# Side-chain changes in a nanobody against a thioredoxin-like protein

The target is a thioredoxin-like fold domain-containing protein from unclassified Syntrophaceae.

Target sequence, possibly a single domain: MAGDVVQITMGDRKLGIIGLRRVMEDLAKTASGKTDAECREILYKGIAGRNYIPPKMADEYKDALLRAFRVFTGEIKEEAPSGGVRIQVLGPGCFNCDRIERDVREVMAELKIPGDLSHVTDPSEIAKFGVLGVPALVINGRIVSVGAVPDRNRIRQWLLDLKASGECKEEAG

Starting nanobody, numbered sequentially along the chain: EVQLVESGGGLVQAGGSLRLSCVASGIISDDNWLAWYRQPPGNERDWVATILKDKTGYADSVKGRFTVSRDNAKNTLYLQMNSLEPEDTATYYCWDWKRNIWGQGTLVTVSS

The two are predicted to dock like this:
Amino acid sequence: MAGDVVQITMGDRKLGIIGLRRVMEDLAKTASGKTDAECREILYKGIAGRNYIPPKMADEYKDALLRAFRVFTGEIKEEAPSGGVRIQVLGPGCFNCDRIERDVREVMAELKIPGDLSHVTDPSEIAKFGVLGVPALVINGRIVSVGAVPDRNRIRQWLLDLKASGECKEEAG
Amino acid sequence: EVQLVESGGGLVQAGGSLRLSCVASGIISDDNWLAWYRQPPGNERDWVATILKDKTGYADSVKGRFTVSRDNAKNTLYLQMNSLEPEDTATYYCWDWKRNIWGQGTLVTVSS
């Protein structure tokens, strides 16, 4: 009981949910045959008595709880980023960095993959990724390229793999 | 105003060695992110090696053959290139990230 705190991601925040592991263990025993809507409600009710949940955020909590449950059961992978793919280009703003940014942006648009594309230019921040070669490309925390401009088809394949695995959601419409 | 000047390039046979120098007109220190890049003919500029404080890093294609170093007393960055291959043919540039300045390059040609 006291040691049962599970960290979940809601938006760009991490929250500790008291009692969630026990609720997920119990739900997993009976989850076959239940809809996502049913699982959301069971998870929410199971932890609502031990956690403060602002009423206007109830649906957001239910969605985050369901996602945590699917990771717990192995139906989805951890490291699923909130709100889409997170892509970082590491480098000082050289021509090659600009090419990577352009190619990534164009492929994201072609595949209709939402996400955050940012450029890290501070050498001390870049060093925290464990690389000393730039440009470098990081997708959802994984370093996929160091010191060269990746082929556009490689970028497309990496993003297609994320889309197929459910690690990012398609834009509505 | 700091300038970087590369030297030591030339024609060398495969299997040979060259040592490139990059002399800065101003003071460099351990905090400078100093790097070598190369641009093969008709291609883009690719990362070769970096030195920052006590850390060095190398592109996979040159690991074990090239060594980057610096001598702060001489304001000089070095690249020792051993076991050269024809694929190492390129114009080699040094780069100071903090100041965002490049040298004008030194041509290395490796004949088969």

All structures and binding effects described here come from computation, not from experiment.

## Round 1: p.Gly57Ile

The first change gives binder Gly57, in CDR2, a branched hydrophobic side chain. The starting design has no reliable placement on the target, so the glycine has no identifiable partners.

The change is predicted to diminish binding. The variant cannot be placed reliably either, which leaves the comparison uncertain and without a structural explanation. The starting design remains the running best.

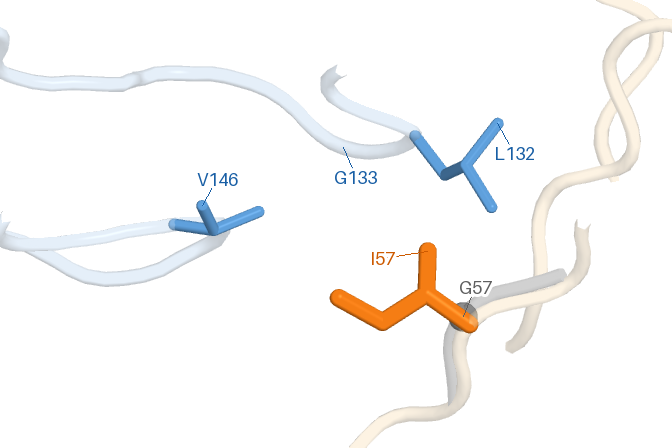
Binder p.Gly57Ile near target Leu132, Gly133 and Val146, with the old binder overlaid on the new pose, the old side chain gray, the new one orange and target residues blue. In every panel, a dashed line is a polar contact in that particular model; only those that persist from model to model count as bonds in the text.

## Round 2: p.Trp97Tyr

In CDR3, binder Trp97, whose contacts are likewise unknown, gives way to tyrosine.

A boost in binding is predicted, and the variant becomes the running best. The nanobody now has a credible pose, with Tyr97 lying against target Gly91, Pro92, Pro123, Ile126 and Val134 and hydrogen bonding to the backbone of target Thr121. This largely nonpolar site may accommodate a single ring more readily than the broader indole.

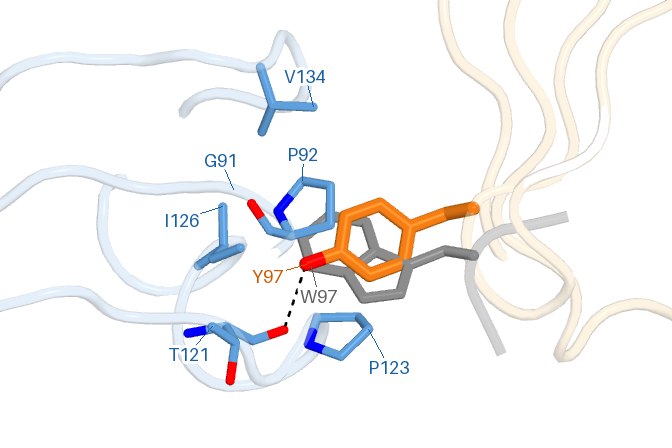
Binder p.Trp97Tyr with target Gly91, Pro92, Thr121, Pro123, Ile126 and Val134.

## Round 3: p.Lys55Leu

Binder Lys55, in CDR2, only grazes target Leu132. Leucine replaces its charged side chain with a nonpolar one.

This change is predicted to boost binding and joins Tyr97 in the running best. Leu55 makes the same marginal contact, so the contacts do not explain the gain, although an uncharged neighbour could suit target Leu132 better.

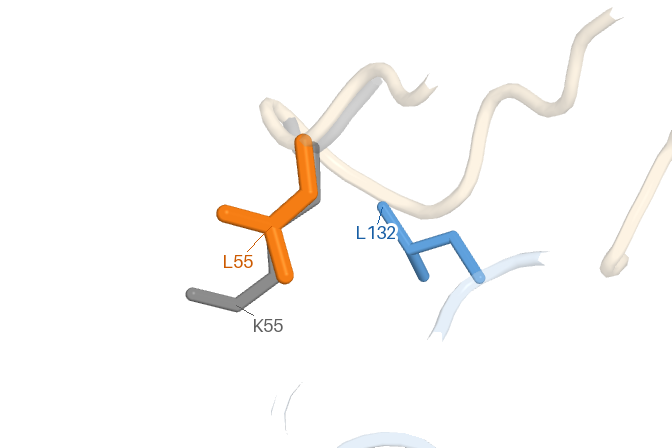
Binder p.Lys55Leu beside target Leu132.

## Round 4: p.Tyr97Ser

Serine replaces binder Tyr97, which touches target Gly91, Pro92, Pro123, Ile126 and Val134 and hydrogen bonds to the Thr121 backbone.

Binding is predicted to diminish sharply, and Tyr97 stays. The variant has no dependable pose. Serine retains a hydroxyl but is probably too short to reach the surfaces that tyrosine covers.

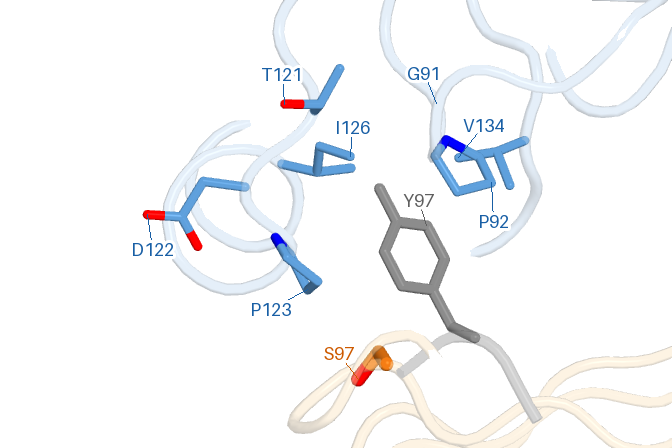
Binder p.Tyr97Ser with target Gly91, Pro92, Thr121, Asp122, Pro123, Ile126 and Val134.

## Round 5: p.Thr56Ser

Binder Thr56, in CDR2, brushes target Leu132. Changing it to serine removes one methyl group.

Predicted binding is essentially unchanged, so the running best keeps threonine. Ser56 touches target Leu132 just as lightly, suggesting that the methyl contributes little.

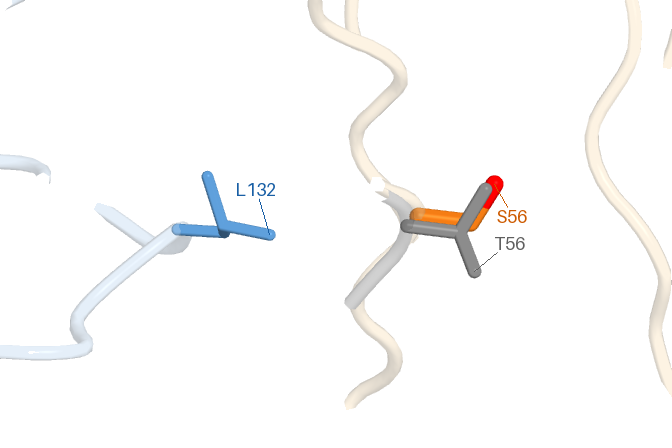
Binder p.Thr56Ser beside target Leu132.

## Round 6: p.Tyr97Asn

Asparagine, with its short polar amide, takes the place of binder Tyr97 among target Gly91, Pro92, Thr121, Pro123, Ile126 and Val134.

The change is predicted to diminish binding greatly and is discarded. No trustworthy pose emerges. An amide can form hydrogen bonds, but it likely offers too little nonpolar surface for this site.

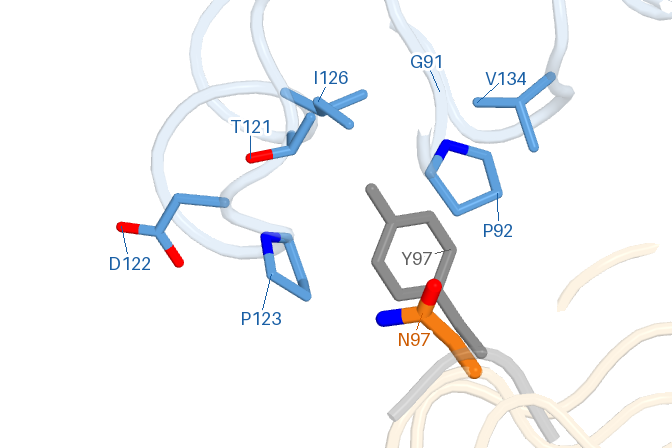
Binder p.Tyr97Asn, overlaid on the earlier design's pose, with target Gly91, Pro92, Thr121, Asp122, Pro123, Ile126 and Val134.

## Round 7: p.Trp95Met

Binder Trp95, in CDR3, rests against target Pro92 and Val134. Methionine substitutes a flexible hydrophobic chain for its rings.

The prediction is for greatly diminished binding, and Trp95 is retained. The nanobody again loses its defined placement. Hydrophobicity alone seems insufficient here: the broad, rigid indole may be needed to cover both target residues or to support the binder's own loop.

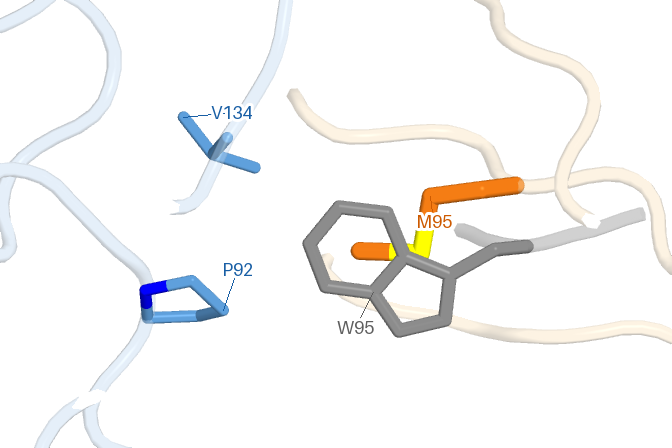
Binder p.Trp95Met with target Pro92 and Val134.

## Round 8: p.Leu52Tyr

Binder Leu52, in CDR2, makes only glancing contact with target Ala127 and Leu132. It becomes tyrosine.

The change is predicted to boost binding, so the running best now carries Tyr52, Leu55 and Tyr97. The new ring lies against Pro123, Ser124 and Ala127 on a target helix. Its greater reach and flat face probably turn a loose approach into useful packing.

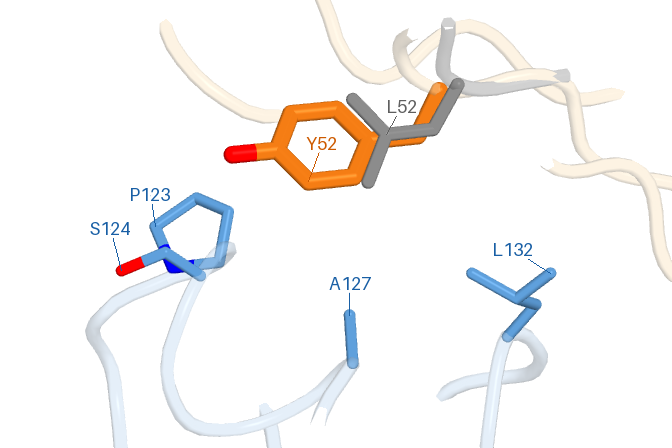
Binder p.Leu52Tyr with target Pro123, Ser124, Ala127 and Leu132.

## Round 9: p.Tyr97Met

In the running best, binder Tyr97 hydrogen bonds to the backbones of target Gly91 and Thr121 and contacts Gly91, Pro92, Pro123, Ile126 and Val134. Methionine replaces it.

Binding is predicted to hold about steady, and the running best keeps tyrosine. Met97 forms neither hydrogen bond but still packs against target Pro92, Pro123 and Val134. Neither the ring nor the hydroxyl therefore appears essential in this design, provided that a long, largely nonpolar side chain spans the site.

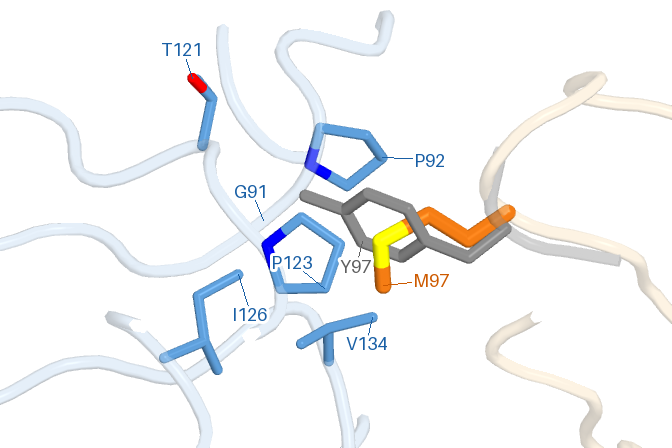
Binder p.Tyr97Met with target Gly91, Pro92, Thr121, Pro123, Ile126 and Val134.

## Round 10: p.Ser29Thr

Binder Ser29, in CDR1, has no persistent contact with the target. Threonine adds a methyl group to it.

No appreciable effect on binding is predicted, and Ser29 stays. Thr29 also finds no stable partner, so the added group presumably lies outside the interface.

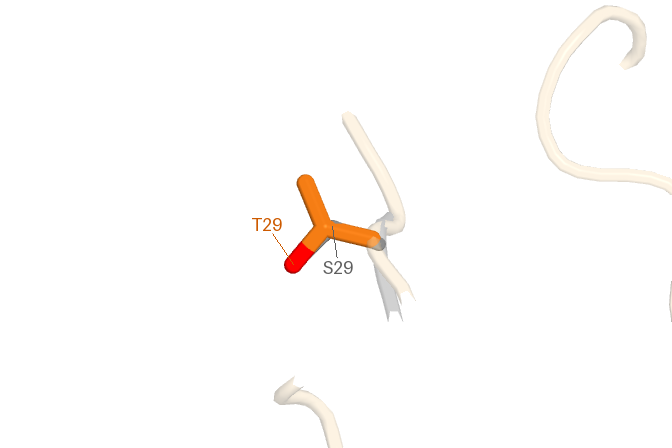
Binder p.Ser29Thr, with the old binder overlaid on the new pose and no target residue near enough to draw.

## Round 11: p.Thr56Ser

Serine again replaces binder Thr56, now with Tyr52 present. The threonine still only skims target Leu132.

Once more, predicted binding scarcely moves, and the change is not adopted. Ser56 keeps the faint contact, consistent with a peripheral position that tolerates either residue.

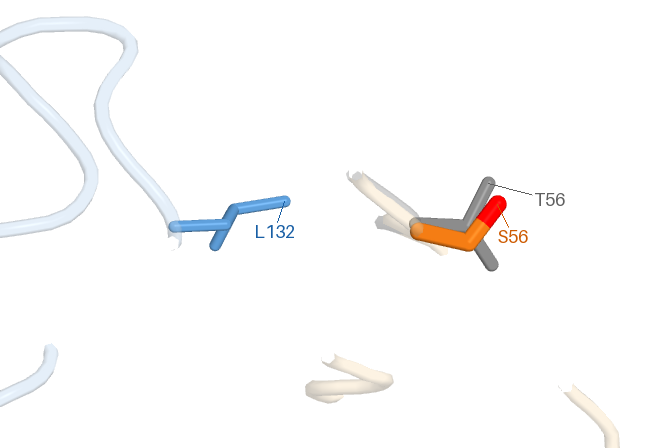
Binder p.Thr56Ser next to target Leu132.

## Round 12: p.Asn32Asp

Binder Asn32, in CDR1, makes no lasting target contact. Aspartate adds a negative charge with little change in shape.

This is predicted to leave binding much as it is, and Asn32 remains. Asp32 engages no target residue consistently, so the charge probably has no nearby partner to attract or repel.

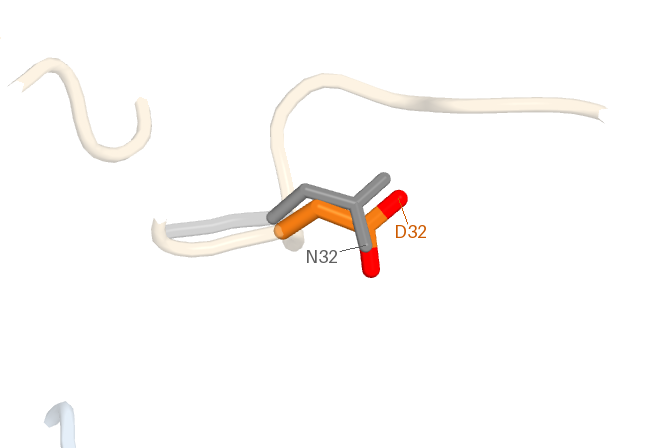
Binder p.Asn32Asp, with no target residue close enough to show.

## Round 13: p.Asp54Ser

Binder Asp54, in CDR2, lacks a regular partner on the target. Serine removes its negative charge.

The predicted effect on binding is negligible, and the running best is unchanged. Ser54 is equally uninvolved, suggesting that the interface does not depend on this charge.

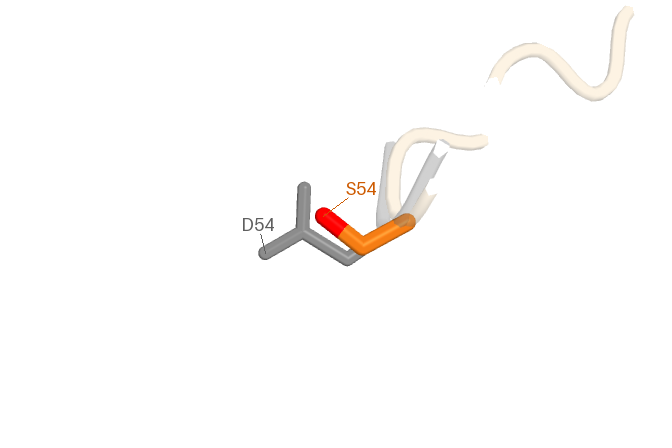
Binder p.Asp54Ser, with no target residue within drawing distance.

## Round 14: p.Tyr97Asn

Asparagine replaces binder Tyr97 again, this time alongside Tyr52. The outgoing residue bonds to the target backbone at Gly91 and Thr121 and fills the site around Pro92, Pro123, Ile126 and Val134.

Binding is predicted to diminish steeply, so Tyr97 stays. Asn97 merely grazes target Pro92 and Pro123. The packing supplied by binder Tyr52 apparently cannot compensate for leaving this site underfilled.

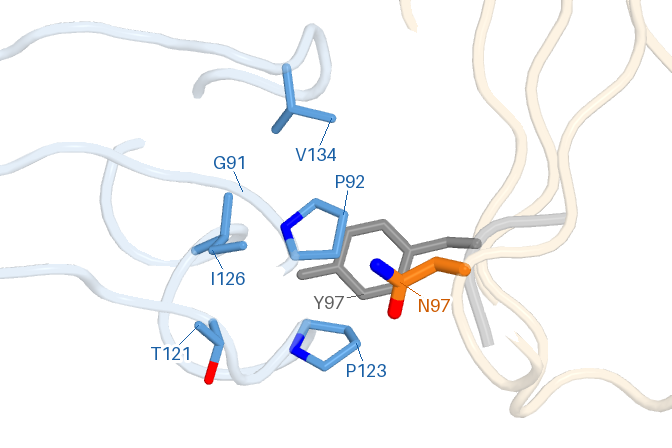
Binder p.Tyr97Asn with target Gly91, Pro92, Thr121, Pro123, Ile126 and Val134.

## Round 15: p.Tyr97Ile

Isoleucine, hydrophobic and branched close to the backbone, replaces binder Tyr97 and its contacts with target Gly91, Pro92, Thr121, Pro123, Ile126 and Val134.

This change is predicted to diminish binding substantially and is not kept. Ile97 packs against only target Pro92 and Val134, and the nanobody shifts. Binder Glu44 loses its salt bridge to target Arg99, binder Trp47 its backbone hydrogen bond to target Gly147, and binder Trp95 its packing against target Pro92. Unlike tyrosine and methionine, isoleucine fails to reach target Pro123, suggesting that length and shape matter alongside hydrophobicity.

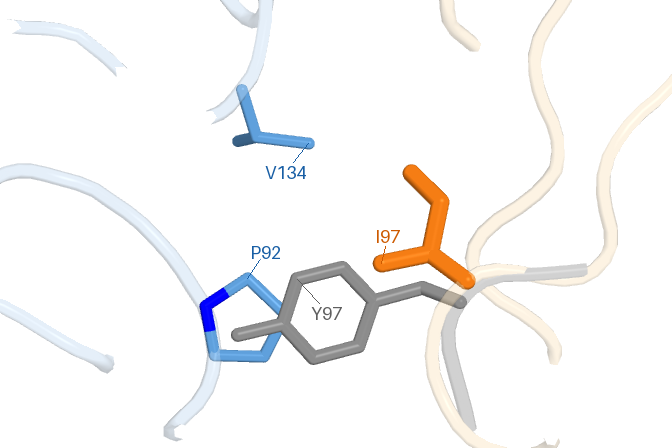
Binder p.Tyr97Ile with target Pro92 and Val134, the old binder overlaid on the new pose.

## The final design and what the target favors

The best design overall combines p.Leu52Tyr, p.Lys55Leu and p.Trp97Tyr. Together they are predicted to boost binding greatly over the start, although the modelled interface carries only moderate confidence.

Final sequence: EVQLVESGGGLVQAGGSLRLSCVASGIISDDNWLAWYRQPPGNERDWVATIYKDLTGYADSVKGRFTVSRDNAKNTLYLQMNSLEPEDTATYYCWDYKRNIWGQGTLVTVSS

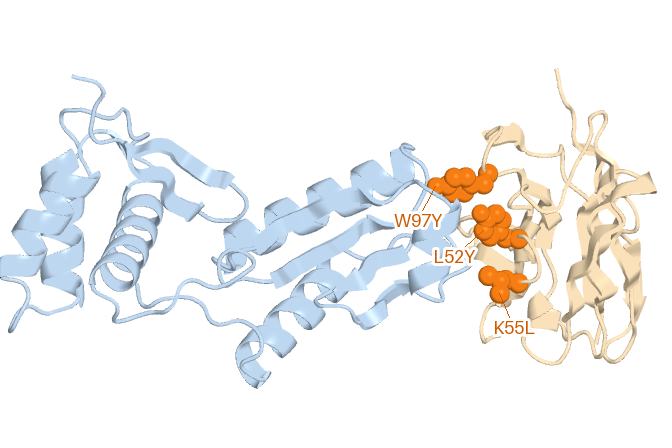
The whole final complex, with the target pale blue, the binder pale orange and side chains that differ from the start as orange spheres.

The predictions favor close packing over target Pro92, Pro123, Ile126 and Val134. Binder position 97 does best with a long, largely nonpolar side chain, either tyrosine or methionine, supported by tryptophan at 95. Tyrosine at 52 extends coverage along the target helix, and leucine is preferred to lysine at 55 for reasons that remain unclear.

Other modelled contacts are never changed directly, so their side-chain requirements are untested. Binder Trp33 covers target Pro123, Ile126, Leu132 and Val134, while binder Thr50 packs against target Leu132 and bonds to its backbone. In the framework, Tyr37 bonds to the backbone of target Val134 and Glu44 pairs with target Arg99. Framework Trp47 lies across target Leu132, Gly133, Val146 and Gly147, bonding backbone to backbone with the last.

The modest changes tried at binder positions 29, 32, 54 and 56 make little predicted difference. The predictions argue against methionine at 95 and, tentatively, isoleucine at 57. At 97, they disfavor bulky tryptophan and, strongly, the shorter serine, asparagine and isoleucine.